The target is tRNA (N6-threonylcarbamoyladenosine(37)-N6)-methyltransferase TrmO.

Target sequence: MDEVVFKPVGYVKVLNEREAEIIFRPELKDALDGIEEFSHVFVIYFMHKLLGAEIPVKVHPKKDVSLPLVGVLSSRSPLRPNLVGLTVVELIERKGNVLKVAGLDALDGTPVIDIKPYIPEIDSVPNAVTPAFLRCTEKDNQINFENKNEKIKL

Starting minibinder sequence: MDGLEYWFDKWENFLDEMLEPDPNNKNEHIAYVVLYYSAALLYRRLKGVKREKKKEGNLSEEDEEEVEEMLEYIKEKKKEAKKKLKELKQ

A model of the two together, with the target as the first chain:
Amino acid sequence: MDEVVFKPVGYVKVLNEREAEIIFRPELKDALDGIEEFSHVFVIYFMHKLLGAEIPVKVHPKKDVSLPLVGVLSSRSPLRPNLVGLTVVELIERKGNVLKVAGLDALDGTPVIDIKPYIPEIDSVPNAVTPAFLRCTEKDNQINFENKNEKIKL
Amino acid sequence: MDGLEYWFDKWENFLDEMLEPDPNNKNEHIAYVVLYYSAALLYRRLKGVKREKKKEGNLSEEDEEEVEEMLEYIKEKKKEAKKKLKELKQ
Repeated sequence: MDEVVFKPVGYVKVLNEREAEIIFRPELKDALDGIEEFSHVFVIYFMHKLLGAEIPVKVHPKKDVSLPLVGVLSSRSPLRPNLVGLTVVELIERKGNVLKVAGLDALDGTPVIDIKPYIPEIDSVPNAVTPAFLRCTEKDNQINFENKNEKIKL
Repeated sequence: MDGLEYWFDKWENFLDEMLEPDPNNKNEHIAYVVLYYSAALLYRRLKGVKREKKKEGNLSEEDEEEVEEMLEYIKEKKKEAKKKLKELKQ
């Protein structure tokens, strides 16, 4: 199988700088029953306005050329093979087939592929490790904190 | 180093460079969409770092004020990109 096809479950309607609605297909209304008991949800969406962009295979983390190149899949860059976004958002309220959320930074009209409730017992990994160089560590190049740059603190 | 040291060390150069459209990108619309999503990611990362430092009690009043200034700057750049995208659709 060379490709898969997804049908959006809904679309983003931006309300203001912080808040948005996800308007689900009406036939999915009952599939949302119980979602209002969760304070946070994952939103899996398609960054459709990036269609046609050249997709890099490797990127500099944080767009910082002083860091080594990593594979694009080892980054959270929006320019990635299938343009899939993943964001944990606050669920404010549910009205029928509409969820009002905060913190979803998707553009107006963005297709939503799926949602899942955020469940700390499943989703939280408090002792997870990330590569030091991805966080721009100075481990290999002993970069000292500069006392003369008063705006820069450890 | 992880959270705030990286942000403070790279503050002016990093944020300005990250928050400008790629001049080599022929499709101006795509350049601003990339900028928007990149700014959104930067905002969430910095908020996450702030939250963890505050929880640990390792966020001074001065550092918190500087982080809020950075957050506001990123937020304004995200907003400007979105506005530019609406203009380009016309």

All structures and binding effects described here are inferred by computation, not observed in experiments.

The first trial mutates binder glutamate 12 to glutamine and tyrosine 36 to arginine. The variant is predicted to bind worse, so the start remains the working design. Tyr36, on helix 2, lies against target Leu107 and hydrogen-bonds to the backbone of target Asp105, whereas Glu12 has no lasting contact. Arginine may suit this partly nonpolar site poorly, but the variant cannot be reliably placed on the target.

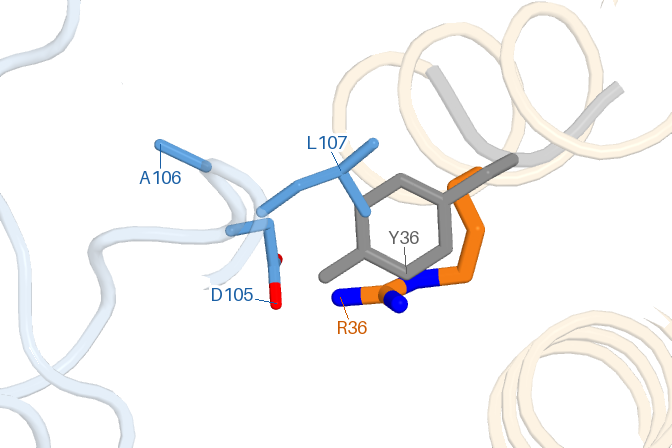
Tyrosine 36 to arginine beside target Asp105, Ala106 and Leu107, with the old side chain gray, the new one orange and target residues blue. Dashes in these pictures mark polar contacts in a single prediction; only those that persist from model to model count as bonds in the text.

Mutating phenylalanine 8 to valine and alanine 40 to histidine weakens the modelled interaction. Only Ala40 originally has a steady contact, with target Asp105. Histidine may crowd that spot, although the resulting binding geometry is uncertain.

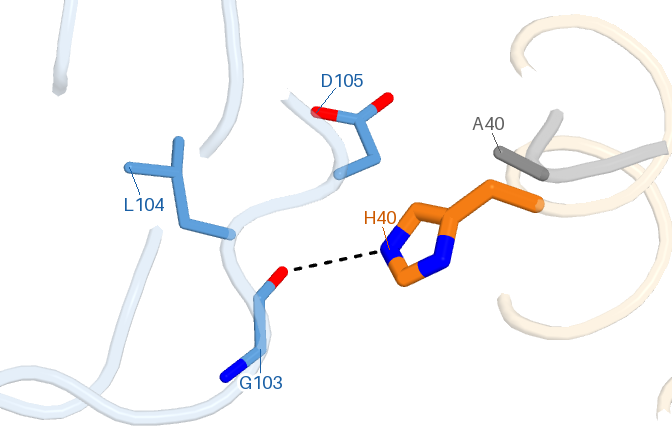
Alanine 40 to histidine near target Gly103, Leu104 and Asp105.

Tyrosine 36 to leucine, with aspartate 63 to histidine, leaves predicted binding about the same and is not retained. Leu36 keeps the contact with target Leu107 but loses those with Asp105, and the binder shifts. Binder position 63 stays off the interface. Nonpolar contact may matter more at position 36 than the hydrogen bond.

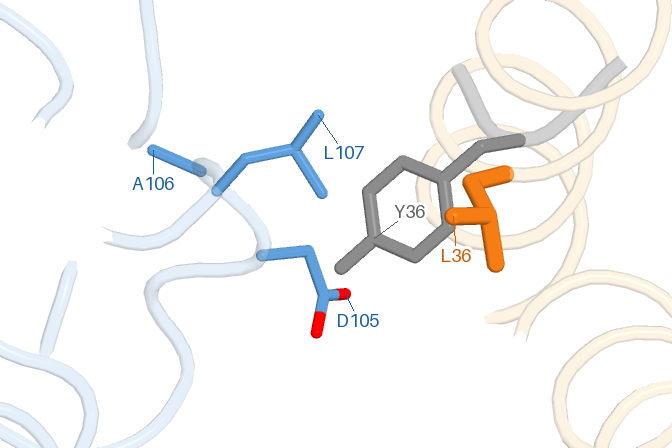
Tyrosine 36 to leucine beside target Asp105, Ala106 and Leu107.

A variant combining glutamate 20 to proline, alanine 40 to leucine and lysine 75 to leucine underperforms in silico. No dependable arrangement of the complex emerges. Crowding at target Asp105 is again plausible, but the loop proline or the loss of lysine near target Glu17 could also contribute.

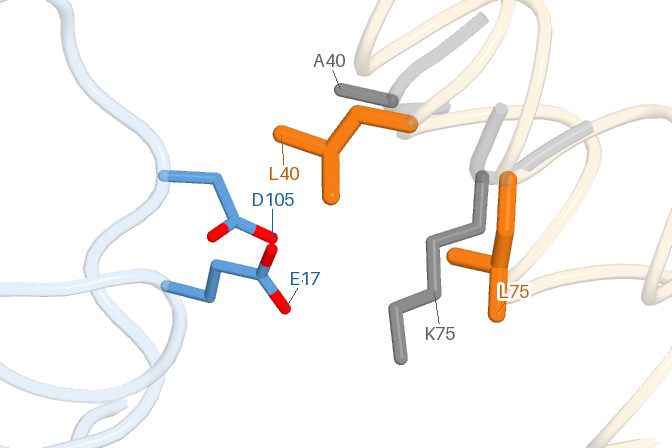
Alanine 40 to leucine and lysine 75 to leucine, with target Glu17 and Asp105.

With serine 38 to aspartate, the modelled interaction gets stronger, and the mutation enters the working design. On helix 2, Ser38 only grazes target Pro78. Asp38 rests against it and forms a salt bridge with target Lys63, a charge pairing that probably explains the gain. Binder Lys10 also acquires a hydrogen bond to target Ser66.

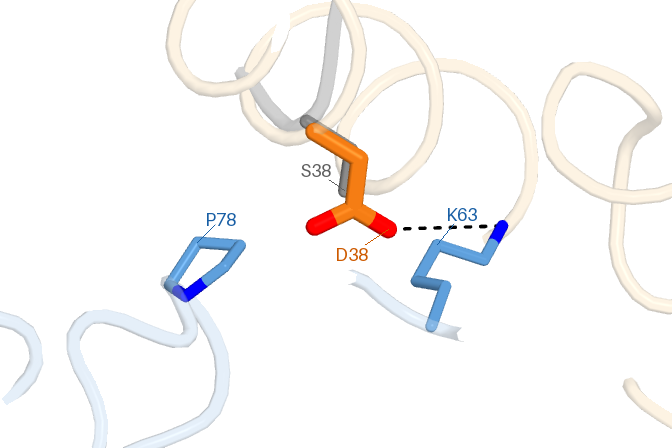
Serine 38 to aspartate beside target Lys63 and Pro78.

Asparagine 25 to isoleucine and leucine 41 to glutamate together improve predicted binding, and both are kept. Ile25, in a loop, brushes target Leu79. Glu41 lies against target Arg76 as leucine did, adding a complementary charge without a salt bridge in this model. A backbone hydrogen bond also appears between binder Glu20 and target Lys63. Neither mutation can be credited alone.

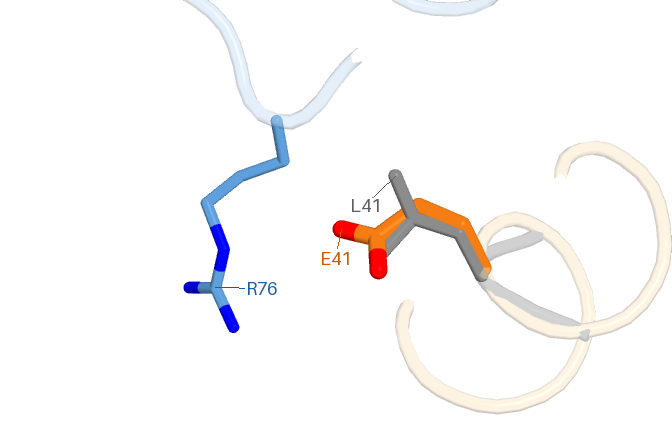
Leucine 41 to glutamate next to target Arg76.

Changing lysine 10 to arginine makes no appreciable difference in silico, so lysine stays. Either cation at this helix 1 position forms a salt bridge with target Asp64 and a hydrogen bond with target Ser66.

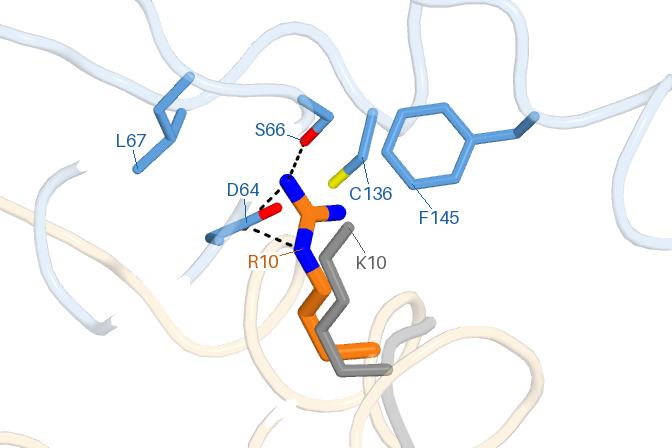
Lysine 10 to arginine near target Asp64, Ser66 and Leu67.

The next trial combines glutamate 5 to valine, valine 34 to isoleucine and leucine 42 to alanine, and is predicted to bind worse. Position 5 stays clear of the target and Ile34 still meets target Leu79, but Ala42 no longer reaches target Lys62. The binder shifts, and its Asp2 and Tyr6 also lose Lys62. These losses may outweigh a new salt bridge from binder Glu41 to target Arg76.

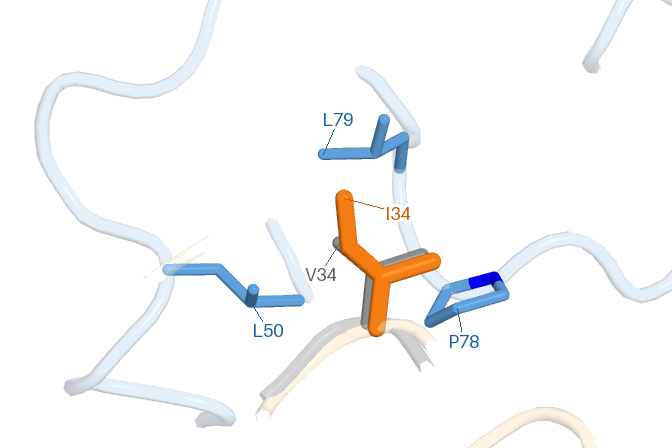
Valine 34 to isoleucine among target Leu50, Pro78 and Leu79.

When isoleucine 30 to tyrosine accompanies aspartate 38 to methionine, the modelled interaction gets much weaker. Tyr30 extends contact from target Ala53 to Leu50, Leu51 and Gly52, while neutral Met38 gives up the salt bridge to target Lys63. The binder moves, and helix 1 loses contacts with target Lys62 and Asp64. The missing charge probably contributes, though the bulky tyrosine may too.

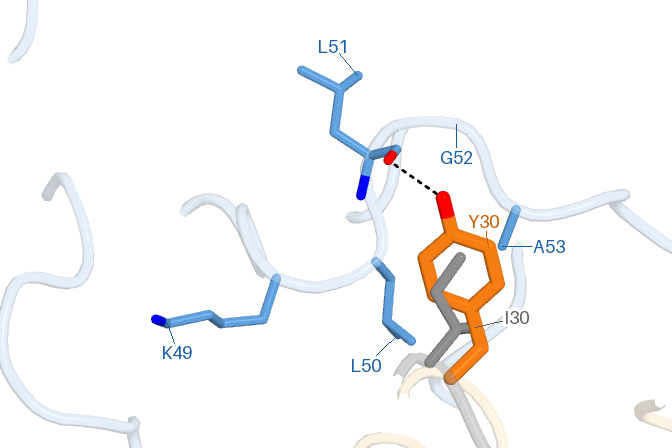
Isoleucine 30 to tyrosine alongside target Lys49 through Ala53.

Tyrosine 37 to asparagine, made alone, underperforms in silico. From the middle of helix 2, the tyrosine spans target Met47, Leu50, Pro78 and Leu107, whereas asparagine reaches only Pro78. A small polar side chain appears unable to cover this hydrophobic patch.

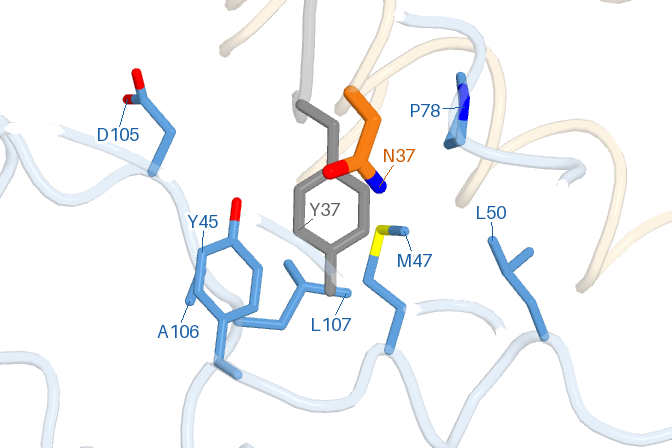
Tyrosine 37 to asparagine amid target Met47, Leu50, Pro78 and Leu107.

With arginine 45 to glutamate and lysine 89 to glutamate, the design is predicted to bind better, and both mutations carry forward. Arg45 on helix 2 and Lys89 on helix 3 sit near target Lys62 and Lys49, respectively. The glutamates turn these likely repulsions into salt bridges. Binder Glu41 also pairs with target Arg76, while binder Asp2 loses its bridge to Lys62.

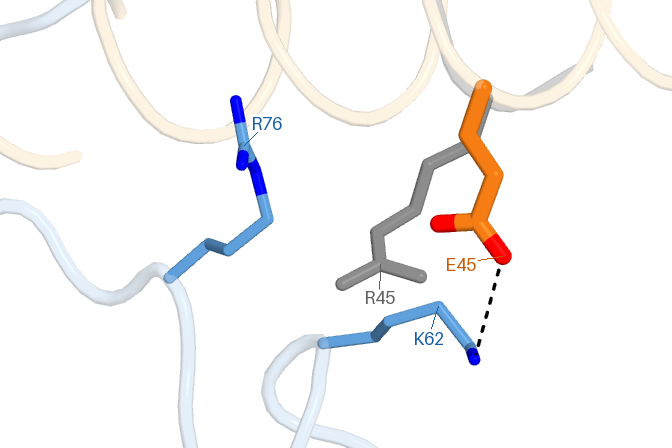
Arginine 45 to glutamate near target Lys62 and Arg76.

Mutating glutamate 20 to aspartate, tyrosine 37 to glutamine and glutamate 41 to aspartate weakens the modelled interaction. Asp20 preserves the backbone hydrogen bond to target Lys63. Gln37 bonds to the backbone of target Asp105 but loses target Leu50 and Leu107, and Asp41 seems too short to maintain the salt bridge with target Arg76.

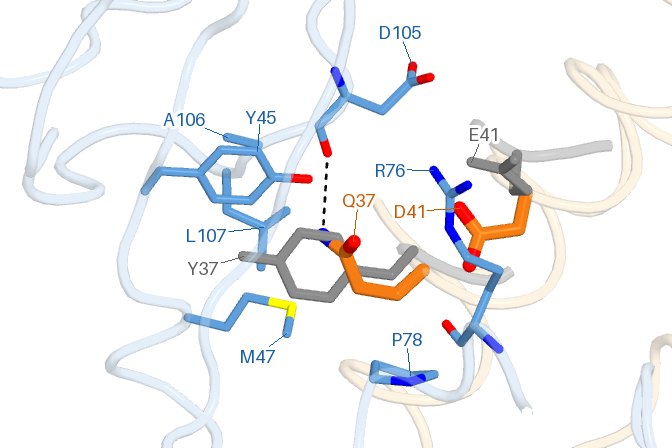
Tyrosine 37 to glutamine and glutamate 41 to aspartate, with target Met47, Arg76, Pro78 and Asp105.

Methionine 18 to leucine, glutamate 45 to isoleucine and lysine 75 to glutamate jointly worsen predicted binding. Position 18 trades target Asp64 for Lys63. Ile45 still touches target Lys62 but cannot pair with its charge, and Glu75 brings a like charge near target Glu17. Poorer electrostatics is a reasonable explanation.

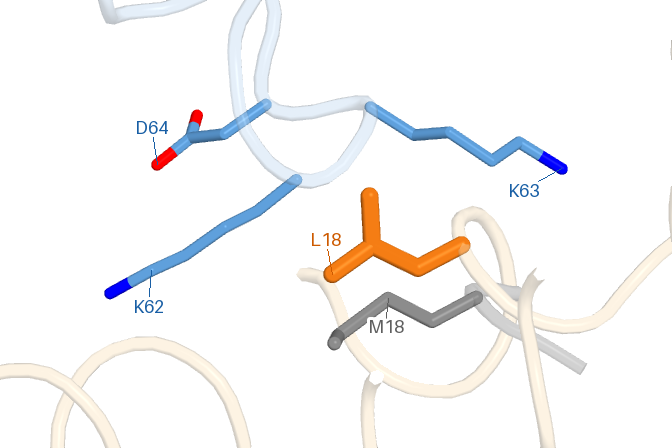
Methionine 18 to leucine beside target Lys62, Lys63 and Asp64.

Tyrosine 36 to phenylalanine roughly matches the working design in silico and is not adopted. The ring lies along target Asp105, Ala106 and Leu107 without the hydrogen bond, again suggesting that the hydroxyl is dispensable.

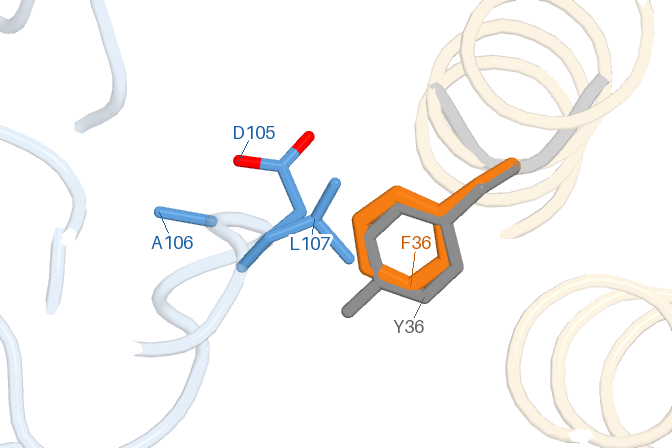
Tyrosine 36 to phenylalanine against target Asp105, Ala106 and Leu107.

After isoleucine 25 to methionine and leucine 85 to isoleucine, predicted binding is essentially unchanged, and neither is kept. Position 25 still skims target Leu79. On helix 3, Ile85 meets target Leu107 more lightly than leucine does, with no evident cost in this combination.

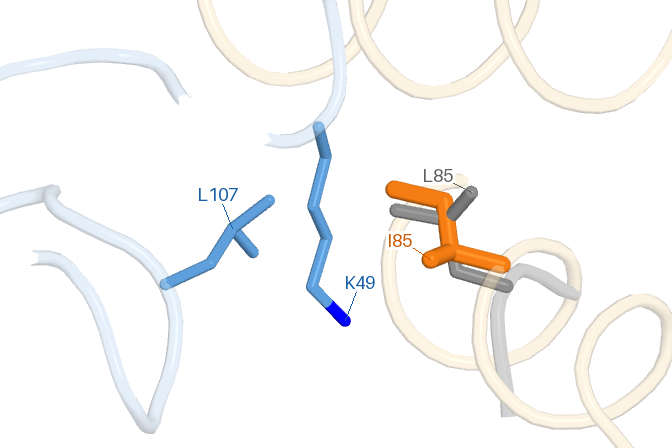
Leucine 85 to isoleucine near target Lys49 and Leu107.

Tyrosine 37 to glutamine and glutamate 41 to aspartate, now with binder Glu20 intact, underperform in silico. Position 37 again loses target Leu50 and Leu107, the bridge to target Arg76 breaks, and binder Asp38 loosens against target Lys63 and Pro78. The pair is therefore sufficient for a predicted loss, although their shares are unresolved.

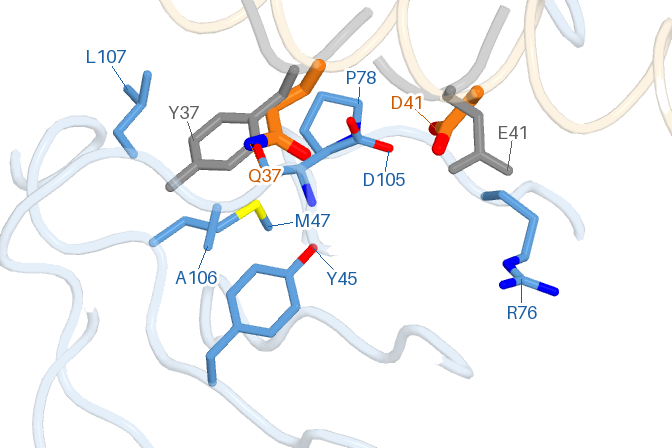
Tyrosine 37 to glutamine and glutamate 41 to aspartate near target Arg76, Pro78 and Leu107.

Combining phenylalanine 14 to threonine, valine 34 to alanine and arginine 44 to asparagine strengthens the modelled interaction, and all three are retained. Thr14 lightly contacts target Asp64, and Ala34 still meets target Leu79. Asn44 replaces a salt bridge to target Asp105 with a hydrogen bond and loses target Thr87. Binder Met1 and Tyr6 gain target Arg135, while binder Tyr37 exchanges target Leu50 for Ala106. Smaller side chains may let the helices settle differently, but the contacts give no clear cause.

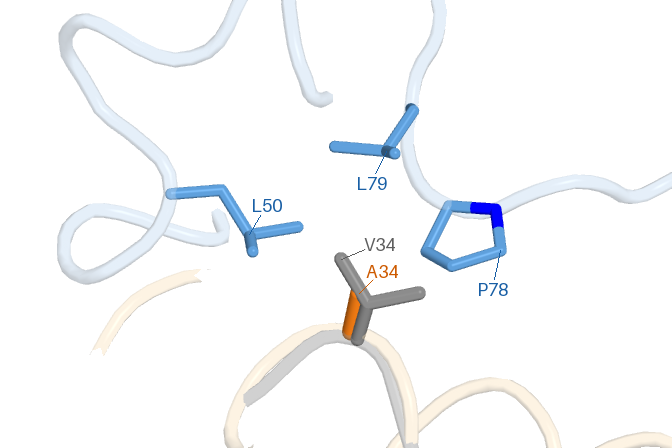
Valine 34 to alanine among target Leu50, Pro78 and Leu79.

This working design is the best of the series and is predicted to bind far better than the start. Its mutated residues are Thr14, Ile25, Ala34, Asp38, Glu41, Asn44, Glu45 and Glu89.

Final sequence: MDGLEYWFDKWENTLDEMLEPDPNIKNEHIAYVALYYDAAELYNELKGVKREKKKEGNLSEEDEEEVEEMLEYIKEKKKEAKKKLKELEQ

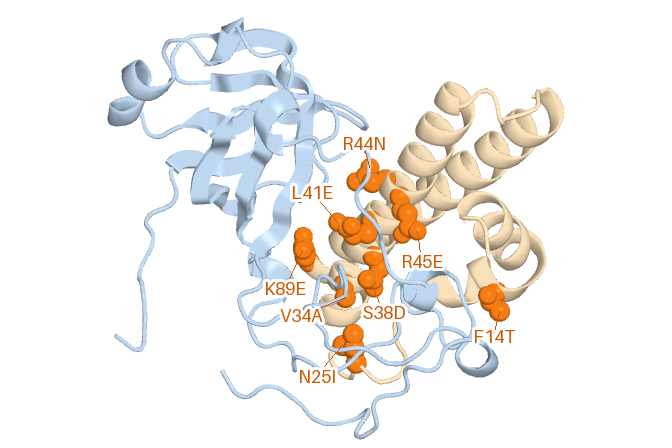
The whole final complex, with the target pale blue, the binder pale orange and side chains that differ from the start as orange spheres.

Against TrmO, the predictions favor an interface centred on helix 2, with a hydrophobic middle and acidic surroundings. Binder position 37 suits a large ring such as tyrosine over target Met47, Pro78 and Leu107, while position 36 accepts tyrosine, phenylalanine or leucine. Binder Asp38, Glu41, Glu45 and Glu89 complement target Lys63, Arg76, Lys62 and Lys49, respectively, and either lysine or arginine at position 10 pairs with target Asp64. The predictions disfavor smaller polar residues at binder position 37. On the less certain evidence of combined mutations, they also argue against arginine at 36, bulk at 40, shortened side chains at 41 and 42, removal of the acids at 38 and 45, and like charges facing across the interface.